Interviewer: What is the starting design, and how does it sit on its target, a predicted Fe-Mo cluster-binding protein of the NifX family from Negativicutes?

Target: MSYKVAISSTDGKVVNQHFGHTEKFLIVQVDEKKEYRFLEDRSIESPCNAGGHDEWALEKAVLAVSDCRYVLCAQIGGGAGRVLEIHGIQAITIRDFIENAMKKIIAYDAKQNKLKVKAEPVL

Starting antibody Fv: VH: EVQLVESGGGLVQPGGSLRLSCAASGYTFSDYPMHWVRQAPGKGLEWIGGIGPKRGSTIFSPKFKGRFTISADTSKNTAYLQMNSLRAEDTAVYYCARSFSLMALDYWGQGTLVTVSS VL: DIQMTQSPSSLSASVGDRVTITCRASSSSPYNVVHWYQQKPGKAPKLLIYSTSRLYSGVPSRFSGSRSGTDFTLTISSLQPEDFATYYCQQFDASTMTATFGQGTKVEIK

Folding the sequences together gives this model.
């Protein structure tokens, strides 16, 4: 199955940005063959906007990645991480080149699918 | 136990004003936005607006902006809906509802009836 | 200002039936979410499904939600007697910071 990954990056090369400072997510799609491609950029007002003037900024950020299985960022606060989790979005803290990070996430996701199949509910 | 209790409904004449209260208990009030939703008799749900509890920032349906205002008093764990220039079509049951995330409204009060009639 | 068109407006079904209710957004947005609520007469709505497909705590697993493009779907896999109610979708649009409910679907016993 295909799935999406949102990436907090300033330069499109490295996962290097705090989730709360992200003004643009790079959206990557992973296909059934475990290959990935960039889809789009999604612009938002930063959740941790200077001075904290937009009380609703976190909701805007979470919505912008709401179709993603993973969010890759260098750092994330506990509150934002919890909000992502309740919406079924896993935040992964990683500081690496995007290419390397994507290899790691694809491998990680493949392991999670094996665990889900083995834990299939008894009817 | 999370509880939301609306109060302040009643009969009011067209052009009048009314303030509704939503008293919250059983959770940390400042952690969750509060929203107002109404339902005219026999009709569907209509979102009015909401308030962020920490800064008091409001969001509104364009239909109600200007006539209705939303406020909160954190020391009383209470949100308010001030309704002005009321019309017959504002007759409805008014609910407050807590949002736990992305305006998913997980706890609702039982509602308070507002009737706008001459 | 996004409009949500909910269909059907009512349906009749028997216990055990598979029931499908659809909300269509008036414009496409790749990251809109929809929440689903159940309401019984004289009662406040109850949250069933949030963020398009996530089951709220305590809600039976026969309820599920999905999306295809601008179409959002609530499915009841095997209708139970307690499921006769009115169902509402609710969209949240972060670009305008607004929410909109669908018009409702009344599920009645056949």
């Amino acid at each position: 199955m295909s799935y999406k990954v949102a990436i907090s990056s300033t330069d499109g090369k490295v996962v290097n940005q705090h989730f709360g400072h992200t003004e643009k997510f790079l959206i990557v799609q992973v296909d059934e063959k475990k290959e990935y491609r960039f889809l789009e950029d999604r612009s938002i007002e930063s959740p941790c906007n200077a001075g904290g003037h937009d009380e609703w900024a976190l909701e805007k950020a979470v919505l912008a990645v709401s179709d993603c299985r993973y969010v890759l960022c260098a750092q994330i606060g506990g509150g934002a991480g919890r909000v992502l989790e309740i919406h079924g979005i896993q935040a992964i803290t990683i500081r690496d080149f995007i290419e390397n990070a994507m290899k790691k996430i694809i491998a990680y996701d493949a392991k999670q699918n094996k665990l889900k199949v083995k834990a299939e509910p008894v009817l | 136990e999370v509880q939301l209790v609306e109060s302040g409904g009643g009969l009011v004449q067209p052009g009048g004003s009314l303030r509704l209260s939503c008293a919250a208990s059983g959770y940390t009030f400042s952690d969750y936005p509060m929203h107002w939703v109404r339902q005219a008799p026999g009709k569907g749900l209509e979102w009015i607006g909401g308030i962020g509890p920490k800064r008091g920032s409001t969001i509104f349906s364009p239909k109600f902006k200007g006539r209705f205002t939303i406020s909160a008093d954190t020391s009383k764990n209470t949100a308010y809906l001030q309704m002005n220039s009321l019309r017959a079509e504002d007759t409805a049951v008014y609910y407050c509802a807590r949002s736990f995330s992305l305006m998913a409204l997980d706890y609702w009060g039982q509602g308070t009836l507002v009737t706008v009639s001459s | 200002d996004i409009q949500m068109t909910q269909s059907p407006s009512s349906l009749s079904a028997s216990v055990g039936d598979r029931v499908t209710i659809t909300c269509r957004a008036s414009s496409s947005s790749p990251y809109n979410v929809v929440h689903w609520y159940q309401q019984k007469p004289g009662k406040a709505p109850k949250l069933l499904i949030y963020s398009t497909s996530r089951l709220y705590s305590g809600v039976p697993s026969r309820f599920s939600g999905s999306r295809s493009g601008t179409d959002f779907t609530l499915t009841i896999s095997s209708l139970q007697p307690e499921d006769f109610a009115t169902y509402y979708c609710q969209q949240f649009d972060a670009s305008t910071m607004t929410a909109t409910f669908g018009q409702g679907t009344k599920v009645e016993i056949k």

Designer: It covers a mostly helical patch. With each chain numbered sequentially, VH CDR-H2 makes backbone hydrogen bonds to target Glu55 and Trp56, while VH Pro33, His35 and Ile59 surround that tryptophan. VH Leu102 and several VL side chains gather around target Leu63, and VH CDR-H3 joins VL CDR-L2 at target Ile86 and His87. All structures and effects on binding here are computed predictions, not measurements.

Interviewer: What affinity change is expected from VH S57T?

Designer: None to speak of. Threonine keeps serine's hydrogen bonds to target Glu55 and Trp56 and, being a methyl group larger, also rests against both. That packing brings no clear predicted benefit, so serine stays.

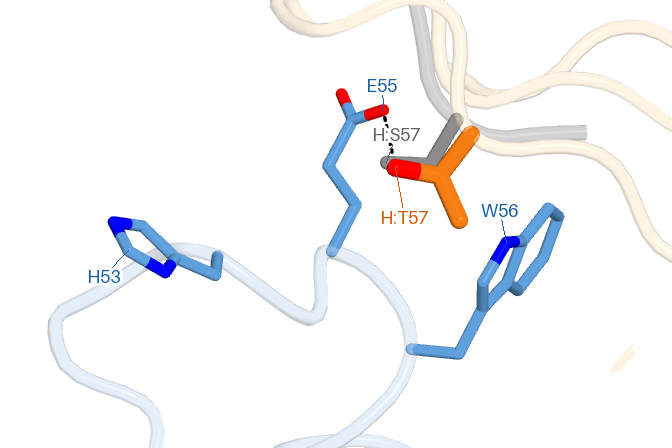
VH S57T beside target His53, Glu55 and Trp56, with the old side chain gray, the new one orange and target residues blue. Here and below, any dashes link polar atoms that lie close in one sampled model; the text follows the consensus of the predictions, so the two can differ.

Interviewer: What is the net effect of VH S101D with VL F92Y?

Designer: A large predicted loss in binding. VH Ser101 hydrogen-bonds to target His87, and VL Phe92 lies against target Leu63. The candidate cannot be placed reliably, so its contacts offer no explanation. Added charge or polarity may fit poorly at one of these spots. Neither substitution is kept.

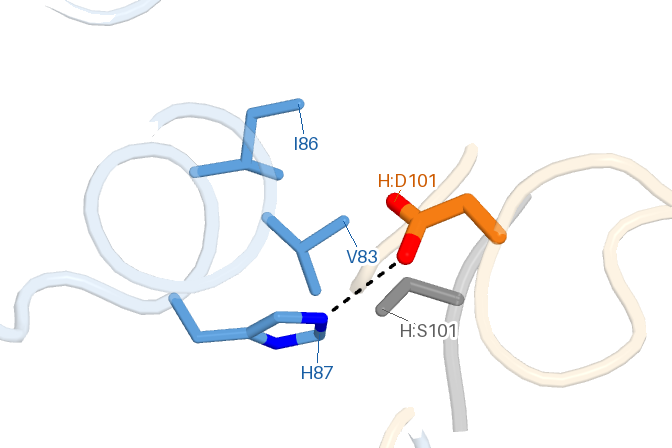
VH S101D with target Val83, Ile86 and His87.

Interviewer: Is VL P30S/A94L favourable or unfavourable?

Designer: Favourable, as modelled. In CDR-L1, proline only grazes target Arg42 and Asp67, whereas serine hydrogen-bonds to Arg42. In CDR-L3, leucine keeps alanine's contacts with target Lys60 and Leu63 and reaches Ala64 too. Either gain might outweigh VL Tyr31 losing touch with target Leu63. This becomes the best design so far.

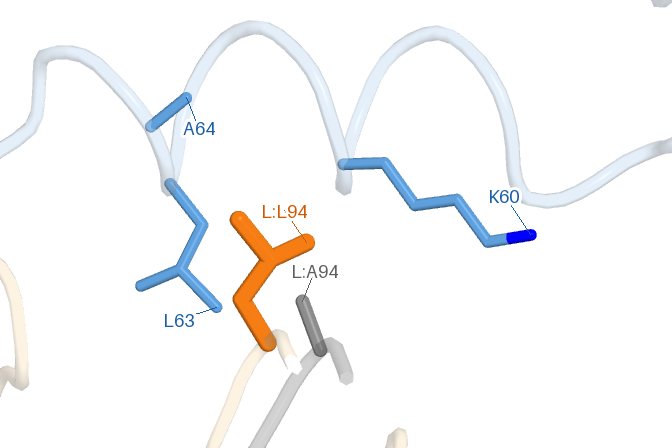
VL A94L with target Lys60, Leu63 and Ala64.

Interviewer: Up, down or flat: where does VL T98A take binding?

Designer: Up, in the prediction. Neither threonine nor alanine at this CDR-L3 position touches the target consistently, so contacts do not explain the gain. An effect on loop shape is possible. Alanine is carried forward.

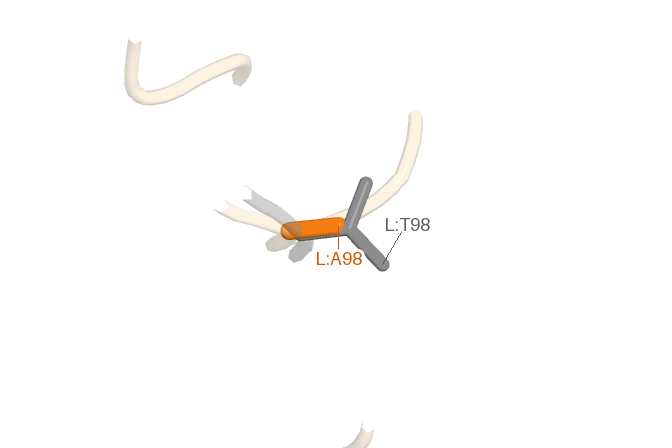
VL T98A, with no target residue near enough to draw.

Interviewer: How is affinity expected to change with VH G50L plus VL Y31F/D93S?

Designer: It is predicted to fall sharply, and the antibody sits differently. VH position 50 goes from brushing target Trp56 to lying against Ile86. VL Tyr31 hydrogen-bonds to target Glu40 and contacts Arg42, but its replacement meets Glu55 instead. VL position 93 loses its faint contact with target Leu63. Leucine may crowd the space around target Trp56, though no single cause is isolated. All three are dropped.

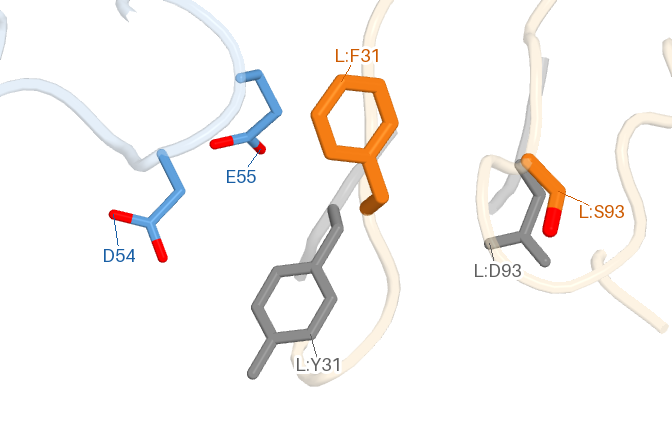
VL Y31F/D93S near target Asp54 and Glu55, with the old binder laid onto the new pose.

Interviewer: What is the net result of putting VL V33L into the best design so far?

Designer: No net effect is predicted. The longer CDR-L1 side chain keeps target Leu63 and adds Ser66, but VL Tyr31 loses its hydrogen bond to target Glu40. These may cancel, and valine stays.

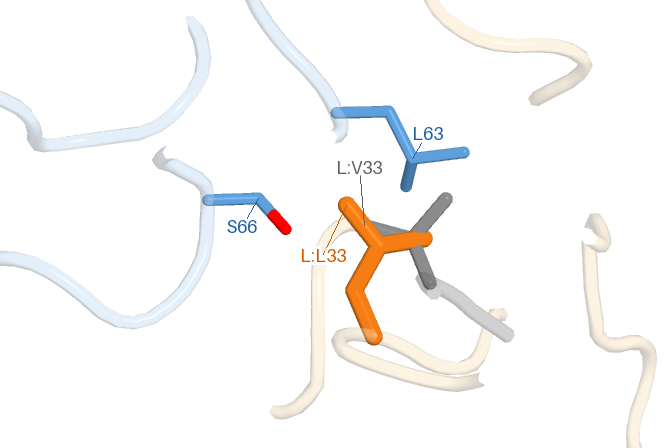
VL V33L with target Leu63 and Ser66.

Interviewer: Is VH I59V with VL S51Y/R54Y favourable for binding, or unfavourable?

Designer: Strongly unfavourable, by prediction. Beforehand, VH Ile59 touches target Trp56, VL Ser51 hydrogen-bonds to target His87, and VL Arg54 bonds to the backbone of target Ile86. Afterwards, no dependable arrangement emerges. The added bulk may overfill the space beside target His87, but that is inference. The candidate is set aside.

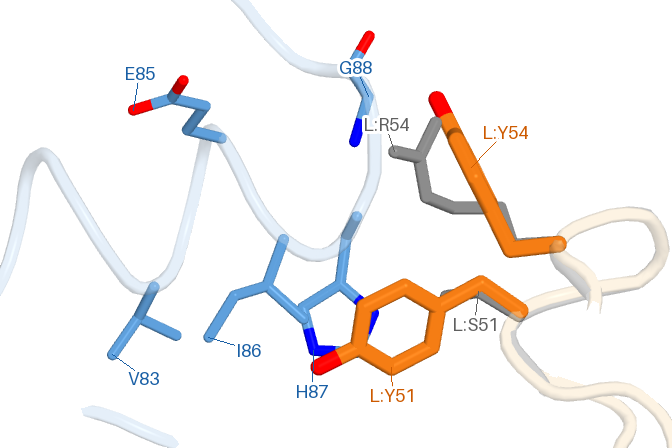
VL S51Y/R54Y near target Ile86, His87 and Gly88, with the variant laid onto the earlier pose.

Interviewer: Does VH I59L/S99P/L102F send binding up or down, or leave it flat?

Designer: Far down, as computed. VH position 59 still meets target Trp56, and VH position 99 still has no stable contact. VH Phe102 keeps target Val62 and His87 but trades Glu59 for Leu63, and the bond from VL Tyr31 to target Glu40 disappears. These modest changes hardly explain the loss. Proline might distort CDR-H3, or phenylalanine might be too bulky. None is retained.

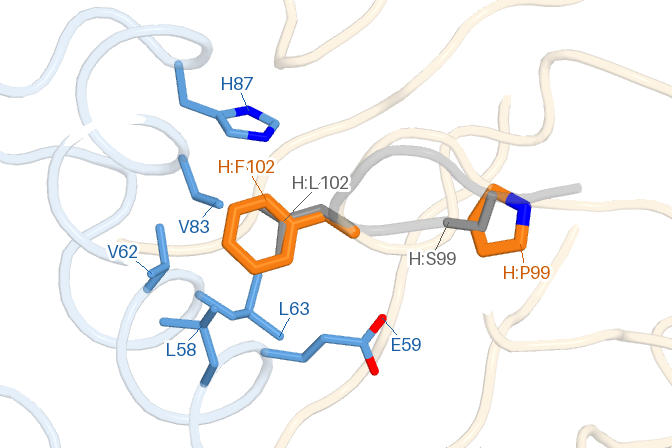
VH S99P/L102F with target Glu59, Val62, Leu63 and His87.

Interviewer: What is the expected affinity change for VH S57T with VL F92K?

Designer: Essentially none is predicted. Threonine adds a hydrogen bond to target Glu55 and packing against Glu55 and Trp56. Lysine touches target Leu63 as phenylalanine does, presumably through its hydrocarbon stem, so an aromatic ring seems unnecessary there. The best design so far stands.

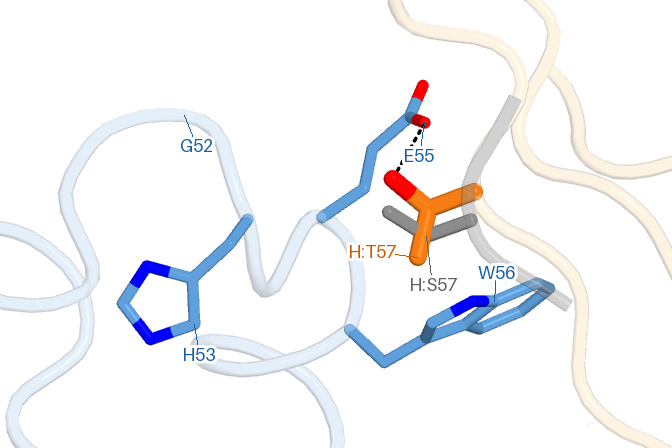
VH S57T with target Gly52, His53, Glu55 and Trp56.

Interviewer: On balance, what does VH G56Y/S99D with VL S51Y do?

Designer: It brings a large net loss in modelled binding, and the antibody shifts. VH Tyr56 keeps the backbone bond to target Glu55, and VH Asp99 merely skims target Trp56. VL Tyr51 leaves target His87 for Gly79, Arg82, Val83 and Ile86, and VH Ser101 also lets go of His87. New contacts, including a salt bridge from VH Arg55 to target Asp54, apparently cannot compensate. The candidate is dropped.

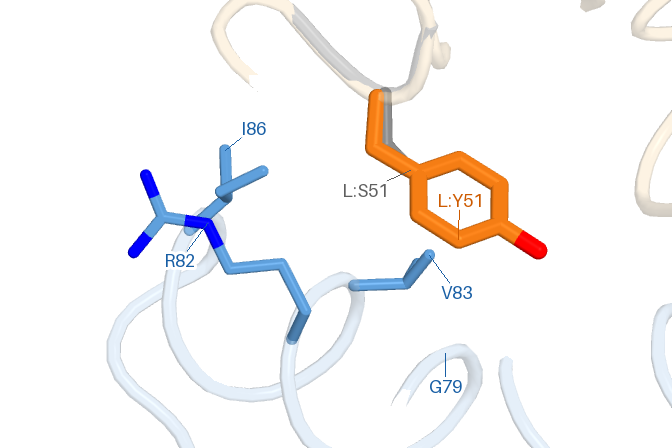
VL S51Y near target Gly79, Arg82, Val83 and Ile86, with the old binder laid onto the new pose.

Interviewer: Does VH L102V with VL F92M look favourable or unfavourable?

Designer: Favourable, in the prediction. Valine keeps leucine's contacts with target Glu59, Val62 and His87, adds Leu63, and makes a backbone hydrogen bond to Glu59. Methionine preserves the contact with target Leu63. The shorter valine may let CDR-H3 settle closer, though the credit cannot be divided.

Nearby, VL Val33 moves from target Leu63 to Ser66, and VL Met97 gains target Glu59. VL Leu94 loses target Lys60, and VL Tyr31 loses target Glu40. Both substitutions are kept.

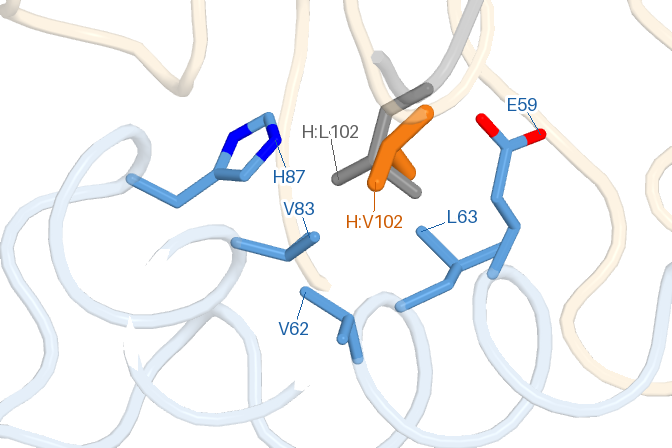
VH L102V with target Glu59, Val62, Leu63 and His87.

Interviewer: Is binding up, down or flat for VH R55K with VL N32L/V33L?

Designer: Up, as modelled. Lysine holds target Glu55 but gives up arginine's contacts with Gly52 and His53. VL position 32 exchanges a hydrogen bond to the target Leu63 backbone and contact with Asp67 for packing against Leu63 and Ala64. VL Leu33 now spans target Leu63 and Ser66. Fuller hydrophobic cover of Leu63 may help, but V33L alone looks neutral in the earlier background, so its partners or context probably matter. All three carry forward.

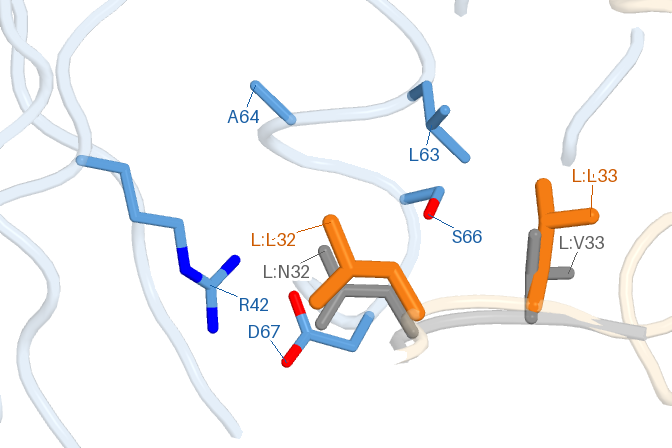
VL N32L/V33L with target Leu63, Ala64, Ser66 and Asp67.

Interviewer: What change in affinity is expected for VH S99D with VL R54Y?

Designer: Nothing appreciable is predicted. Aspartate brings a like charge near target Glu59, which serine scarcely reaches. Tyrosine keeps target His87 and Gly88 but loses the bond to the Ile86 backbone. Some packing on target Glu59 and Leu63 also goes, so the contacts look worse than the outcome. Neither is adopted, but their tolerance here casts suspicion on VL S51Y, which accompanies each in an earlier large loss.

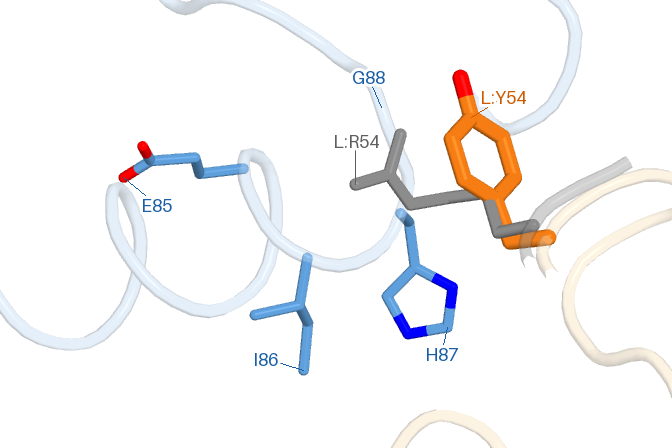
VL R54Y with target Glu85, Ile86, His87 and Gly88.

Interviewer: What is the net effect of VH S57G/I59S?

Designer: A large computed loss in binding. Glycine retains only a backbone bond to target Glu55, losing serine's other contacts with Glu55 and Trp56. VH Ser59 still touches target Trp56 but offers less nonpolar surface than isoleucine. VH His35 loses that tryptophan, and VL Met97 loses target Leu63. Shrinking both side chains probably loosens the fit around Trp56, and neither is kept.

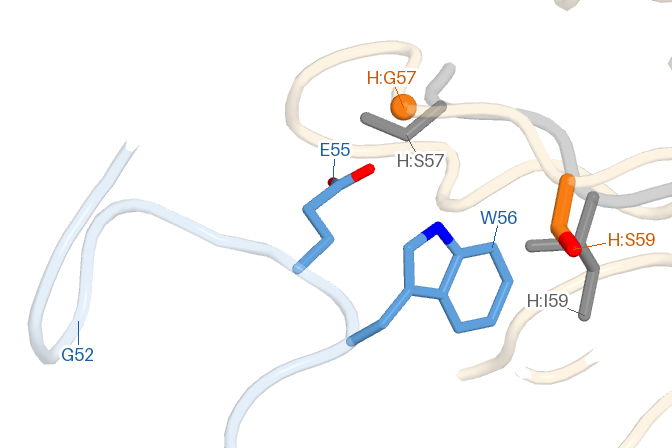
VH S57G/I59S with target Gly52, Glu55 and Trp56.

Interviewer: Which design comes out best overall?

Designer: The one carrying VH R55K/L102V and VL P30S/N32L/V33L/F92M/A94L/T98A. It is predicted to bind far better than the start, with a confidently modelled interface.

Its sequence: VH: EVQLVESGGGLVQPGGSLRLSCAASGYTFSDYPMHWVRQAPGKGLEWIGGIGPKKGSTIFSPKFKGRFTISADTSKNTAYLQMNSLRAEDTAVYYCARSFSVMALDYWGQGTLVTVSS VL: DIQMTQSPSSLSASVGDRVTITCRASSSSSYLLVHWYQQKPGKAPKLLIYSTSRLYSGVPSRFSGSRSGTDFTLTISSLQPEDFATYYCQQMDLSTMAATFGQGTKVEIK

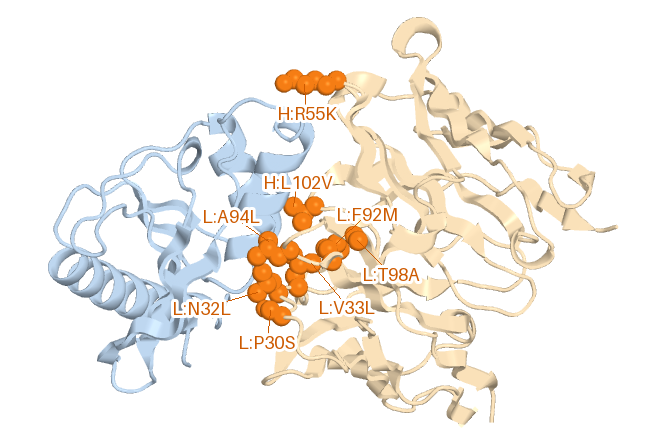
The final complex, with the target pale blue, the binder pale orange and side chains that differ from the start as orange spheres.

Interviewer: What does this target want from a binder?

Designer: The predictions favour three anchors. At target Glu55 and Trp56, they favour the backbone bonds of VH positions 54 to 57, serine or threonine at VH 57, and isoleucine at VH 59. Around target Leu63, they favour aliphatic side chains: valine at VH 102, leucines at VL 32, 33 and 94, and methionine at VL 92. At target His87, they favour small hydrogen-bonding serines at VH 101 and VL 51. Alanine at VL 98 also helps, without steady contact.

They discourage bulk at VH 50, VH 102 or VL 51, aspartate at VH 101, and trimming the side chains around target Trp56. These warnings come from combined substitutions, so blame at any single position remains an inference.